Nanobody variants against a DUF1214 domain-containing protein

Target, a DUF1214 domain-containing protein from Pseudomonadota: MGALGGEELRPHLASITSRASIHSPEGHRHPLRRGRHPHAGEYKLKVNDVPVGGFWSISVYNADGYFEPNDLNAYSLNNVTAKKDKDCSIEVQFGGCTENSVNCLPIVQGWNYMVRLYRPHKETLDGAWKFPAAMLAK

Starting nanobody (both chains numbered sequentially): QVQLVESGGGLVQAGGSLRLSCAASGFMFSIHNTYWYRQAPGKEREWVAAILAKSGYTEYADSVKGRFTISRDNAKNTVYLQMNSLKPEDTAVYYCYVESFYDYWGQGTQVTVSA

Modelled complex:
Amino acid sequence: MGALGGEELRPHLASITSRASIHSPEGHRHPLRRGRHPHAGEYKLKVNDVPVGGFWSISVYNADGYFEPNDLNAYSLNNVTAKKDKDCSIEVQFGGCTENSVNCLPIVQGWNYMVRLYRPHKETLDGAWKFPAAMLAK
Amino acid sequence: QVQLVESGGGLVQAGGSLRLSCAASGFMFSIHNTYWYRQAPGKEREWVAAILAKSGYTEYADSVKGRFTISRDNAKNTVYLQMNSLKPEDTAVYYCYVESFYDYWGQGTQVTVSA
Repeated sequence: MGALGGEELRPHLASITSRASIHSPEGHRHPLRRGRHPHAGEYKLKVNDVPVGGFWSISVYNADGYFEPNDLNAYSLNNVTAKKDKDCSIEVQFGGCTENSVNCLPIVQGWNYMVRLYRPHKETLDGAWKFPAAMLAK
Repeated sequence: QVQLVESGGGLVQAGGSLRLSCAASGFMFSIHNTYWYRQAPGKEREWVAAILAKSGYTEYADSVKGRFTISRDNAKNTVYLQMNSLKPEDTAVYYCYVESFYDYWGQGTQVTVSA
């Protein structure tokens, strides 16, 4: 089970991070080091109708808060360039990425991700709408 | 160490133009999305423009569309803001921002537009 850890909700930019922890839905709960996530596994989120006046992005960071170089040169995606499903939703995969993967961001041990909403609408700012959390899929 | 240094601000008459620069160092600039923000006295910092690293996609606040152009030069690790048809309402400190976990901001450059 993935969890979104922190939020900074401002009228021009909302930032939501998974920094706190990600928990396995099948696994035995262990004391986890803060800011670290398991490297193994694939995580997914699916989002529709994100309430922004601008756009939104998702970036994956290593444990120290930096992009980690990878063979796919894939670090971020956004609603402008991401592939959409027939219902206009966007599914994002974290980990298990190949050259043929759609909307996939490679992960490393200790990874976290951050969602940024540019010009968020009021329902994001007041908490009536939440960006979906990434959940373990494999 | 990450550094963002803005330059190019100054005093200009309404209708005039300025070009702001933000020189970046200490990180792999070419893969980070970059943005311009501004803050007028007594007001909240507001987004002005964005340029996405991978696609080159640009987006602007409604108040500056058609007048401002954001661009980047990865060889120089620099993001630019060309500001045309300036208005007194554009008076603010302008900041560059790099999308990172730690939210890197420059020190700002003052733009003052006289009537």

All structures and binding changes here are computed predictions, not measurements.

Mutant 1. Y102G removes a CDR3 ring that rests against target G65 and hydrogen-bonds to the backbone of target D64. The mutant is predicted to be affinity-lowering. No reliable pose emerges; glycine probably forfeits both interactions and loosens the loop.

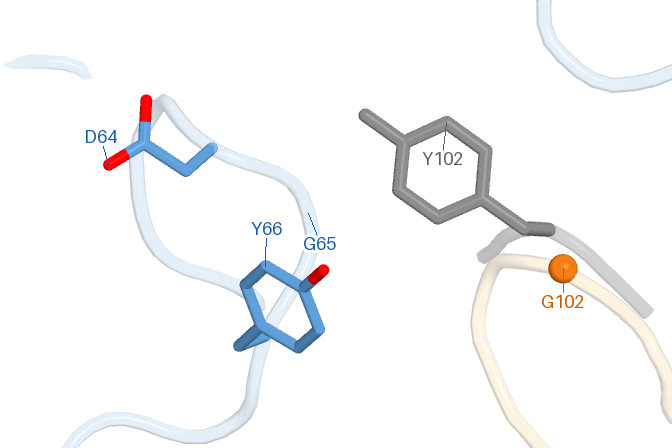
Y102G near target D64, G65 and Y66, with the old side chain gray, the new one orange and target residues blue. Dashes in these pictures mark polar contacts in a single prediction; the text counts only contacts that most of the models share.

Mutant 2. A50W enlarges a CDR2 residue touching target F55, and F101E replaces a CDR3 ring lying among target R19, Y61, G65 and M114. Affinity is estimated to be lower than that of the starting design. The binder's placement is uncertain. Tryptophan may crowd F55, or glutamate may suit a partly nonpolar site poorly.

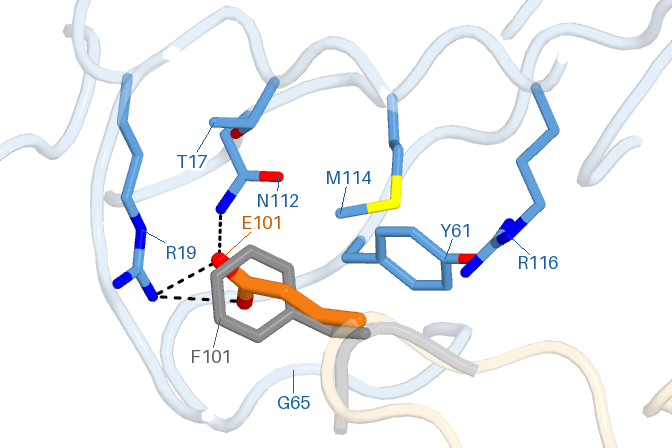
F101E with target R19, Y61, G65 and M114.

Mutant 3. L52T changes a CDR2 contact with target F55, while Y97W replaces a CDR3 tyrosine that touches target L13 and hydrogen-bonds to target R116. With these changes, engagement will likely be impaired. The model settles on no clear pose. Threonine offers less nonpolar surface and tryptophan lacks the hydroxyl, so either could matter.

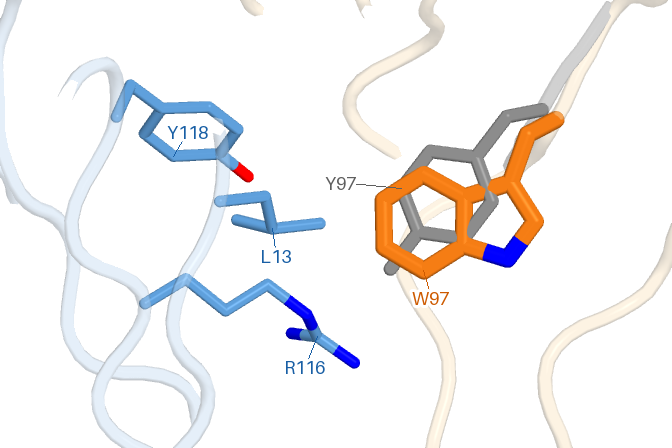
Y97W with target L13, R116 and Y118.

Mutant 4. S55G alters a CDR2 serine that grazes target T81. E99K reverses a CDR3 charge that hydrogen-bonds to target S57 and Y118 and lies against target R116. The pair is predicted to lower affinity. No dependable complex results; a positive charge beside R116 is a plausible cause, though untested alone.

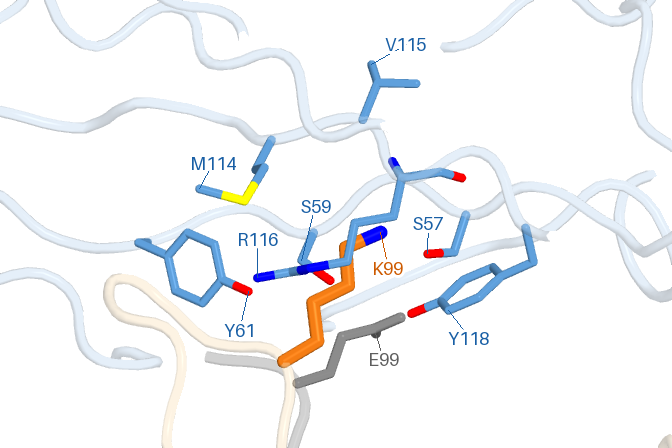
E99K, overlaid on the earlier pose, with target S57, R116 and Y118.

Mutant 5. M28I and T34M change CDR1 residues that make no consistent target contact. Estimated affinity falls below that of the starting design. The pose is unresolved, and the contacts do not explain why.

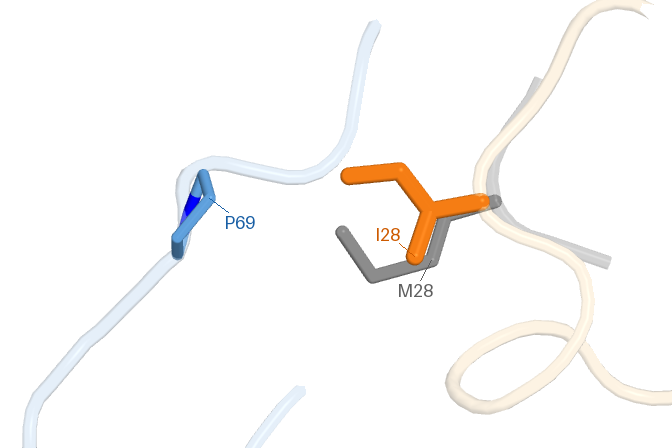
M28I near target P69.

Mutant 6. E99Y replaces the binder's glutamate beside target S57, R116 and Y118, and S100D changes its neighbor, whose backbone hydrogen-bonds to R116. Engagement will likely be weakened. The binder cannot be placed with confidence. Tyrosine may fit the polar site badly, and an acid one position along may be no substitute.

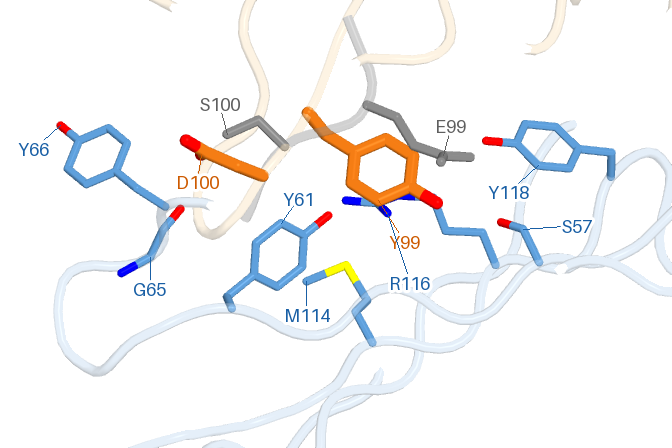
E99Y and S100D, overlaid on the earlier pose, with target S57, Y61, R116 and Y118.

Mutant 7. H32I replaces a CDR1 histidine lying against target F67. It is predicted to enhance affinity and becomes the best design so far. Isoleucine keeps that contact, and binder E99 gains a backbone hydrogen bond to target Y61. A nonpolar side chain may suit the phenyl ring, or the loops may simply settle differently.

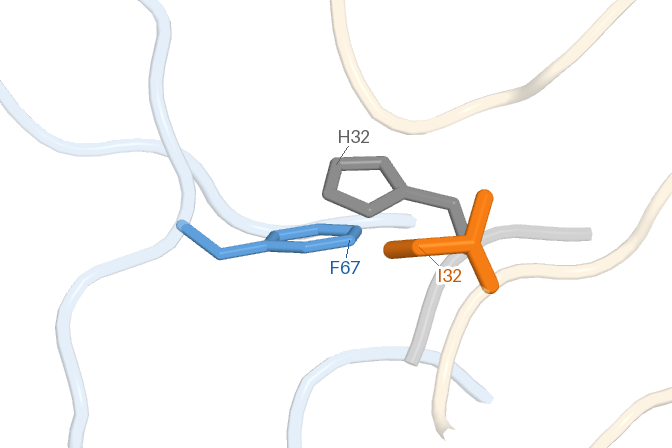
H32I beside target F67.

Mutant 8. Y35L replaces a CDR1 tyrosine that touches target F55 and Y118 and hydrogen-bonds to the latter; L52F enlarges another contact with F55. Affinity is estimated to be much higher than that of the best design so far, and both changes carry forward. Binder L35 keeps both neighbors without the hydrogen bond, while F52 also reaches target N78 and V80. The pose shifts, bringing binder W47 against target G54 and F55, and binder Y57 against target T81. Together the changes probably fit the surface around F55 more closely.

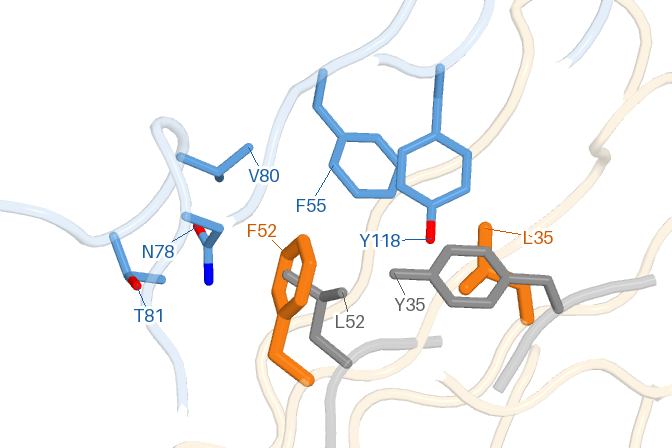
Y35L and L52F with target F55, N78, V80 and Y118.

Mutant 9. I31L alters a CDR1 contact with target F67 and Y75, and L35G removes the side chain against target F55 and Y118. Engagement will likely be impaired. Binder L31 retains its partners, but G35 has none. The pose moves, and despite new contacts elsewhere, framework Y37 loses target H12 and Y118. The gap at position 35 is the likelier cause, although the changes are not separated.

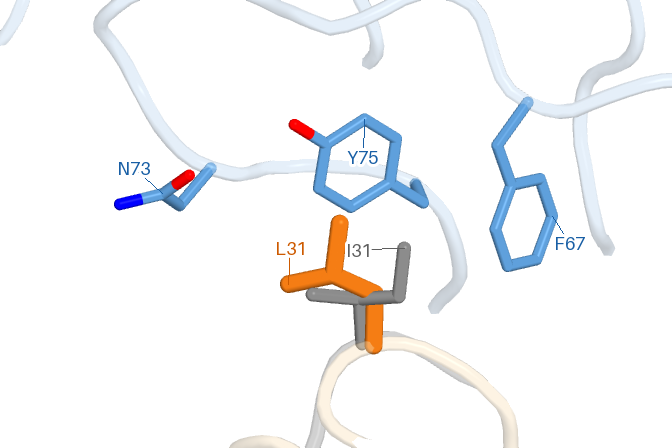
I31L with target F67, N73 and Y75.

Mutant 10. Y57N replaces a CDR2 ring against target V80 and T81. E99G removes the glutamate side chain, now hydrogen-bonded to target S57, S59 and Y118 and touching R116. The mutant is predicted to be strongly affinity-lowering. No trustworthy pose remains, perhaps because nonpolar packing and a polar anchor disappear together.

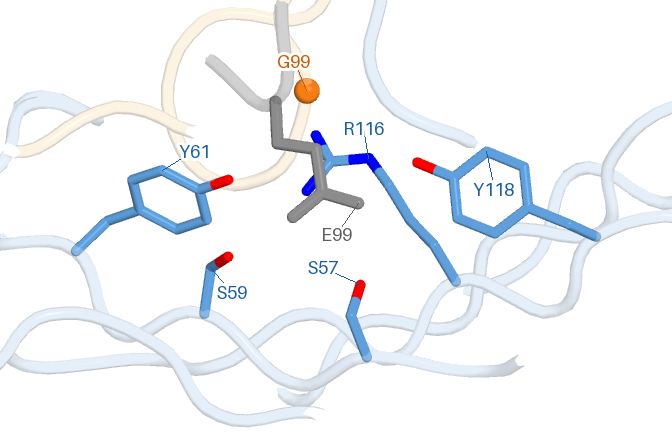
E99G, overlaid on the earlier pose, with target S57, S59, R116 and Y118.

Mutant 11. F52Y adds a hydroxyl to the binder's ring against target F55, N78 and V80, while S55A removes one from the serine brushing target T81. Estimated affinity is far below that of the best design so far. The model finds no convincing arrangement. Burying the new hydroxyl could be costly, though the serine may also help shape CDR2.

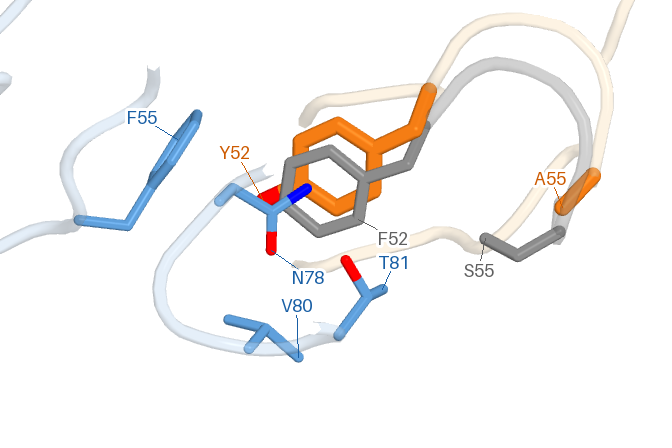
F52Y and S55A with target F55, N78, V80 and T81.

Mutant 12. I32H restores the original residue against target F67, and N33Y replaces a CDR1 asparagine hydrogen-bonded to target S76. Engagement will likely be enhanced, making this the best design so far. Binder H32 still touches F67. Y33 lies along target S57, S76, L77 and N78, hydrogen-bonding to N78 and the backbones of S76 and L77. Binder E99 loses its backbone bond to target Y61, but it and binder D103 gain salt bridges to target R116. The tyrosine's mix of packing and polar bonds plausibly explains the gain, though it is not tested alone.

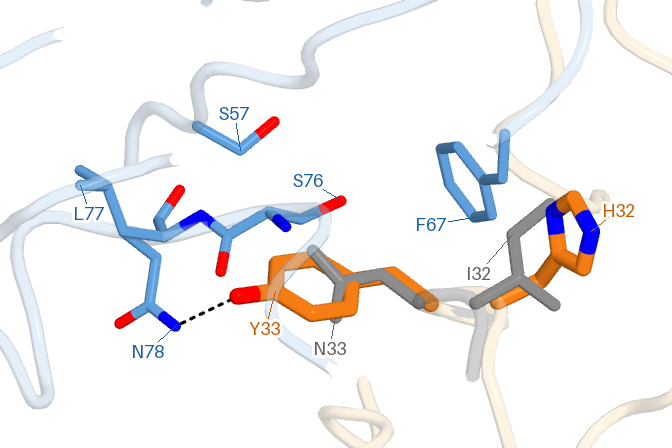
N33Y and I32H with target S57, F67, S76, L77 and N78.

Mutant 13. E59V replaces a CDR2 glutamate lying against target V80. It is predicted to enhance affinity and is carried forward. Valine touches both V80 and target F55, probably suiting this hydrophobic patch better than a carboxylate that prefers water.

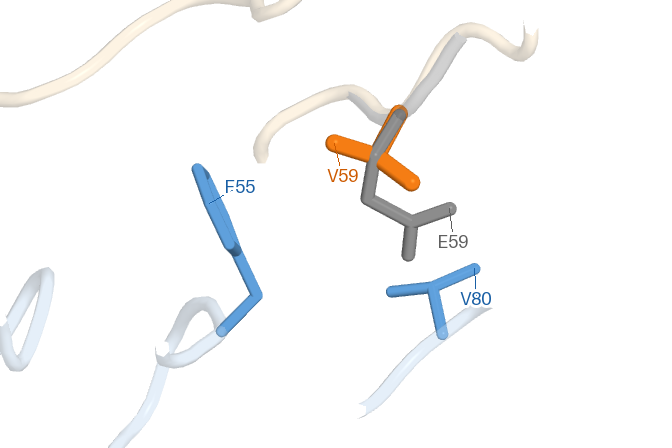
E59V with target F55 and V80.

Mutant 14. F101W enlarges the CDR3 ring among target R19, Y61, G65 and M114. Affinity is estimated to be close to that of the best design so far, which stays unchanged. Tryptophan trades R19 for target T17 and N112, while binder D103 comes near the like-charged target E8. The site seems to accept a larger ring without rewarding it.

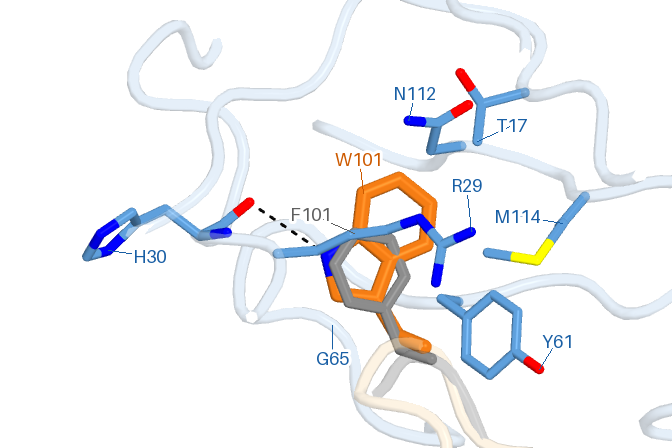
F101W with target T17, Y61, G65, N112 and M114.

Mutant 15. S100A changes the CDR3 residue whose backbone bonds to target R116, and D103F removes a salt bridge to that arginine. Engagement will likely be severely impaired. Binder A100 keeps the backbone bond, and F103 meets target H23 and M114. The pose shifts, forming some new contacts but pulling binder I31 away from target F67 and Y75. Losing the charge pair may be responsible, although the serine change could contribute.

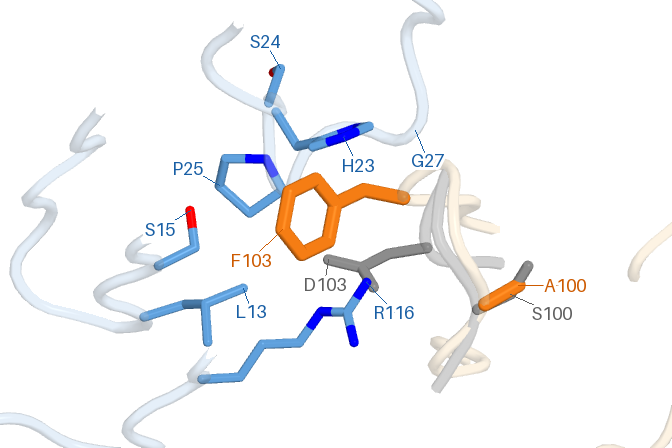
D103F and S100A with target L13, S15, H23 and R116.

The best design overall is mutant 13, carrying N33Y, Y35L, L52F and E59V. Its interface is modelled confidently, and it is predicted to bind far better than the start.

Final sequence: QVQLVESGGGLVQAGGSLRLSCAASGFMFSIHYTLWYRQAPGKEREWVAAIFAKSGYTVYADSVKGRFTISRDNAKNTVYLQMNSLKPEDTAVYYCYVESFYDYWGQGTQVTVSA

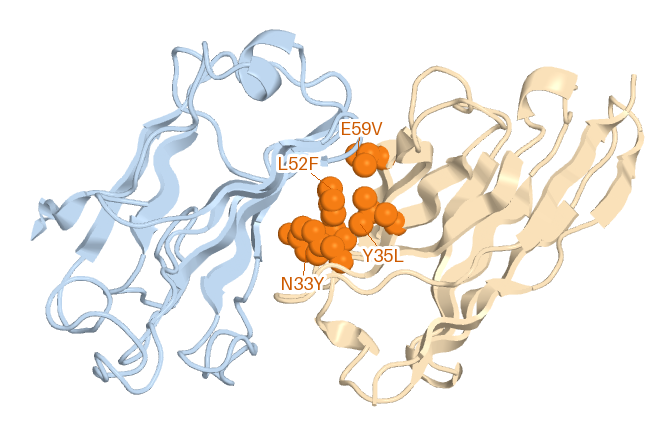
The final complex, with the target pale blue, the binder pale orange and side chains that differ from the start as orange spheres.

The predictions favor nonpolar coverage of target F55 and V80, with leucine at binder position 35, phenylalanine at 52 and valine at 59, supported by binder W47 and Y57. They favor tyrosine at 33, where it can both pack and hydrogen-bond along target S76 to N78. Around target R116, the preferred binder keeps the acids E99 and D103, with Y97 as a further hydrogen-bond partner. Binder position 101 accepts phenylalanine or tryptophan beside target Y61 and M114, while 31 and 32 cover target F67, with isoleucine or histidine workable at 32.

The predictions argue against glycine at binder position 102. More tentatively, since these changes come in pairs, they disfavor emptying position 35, making 52 more polar, charging 101, and removing or reversing the negative charges beside target R116.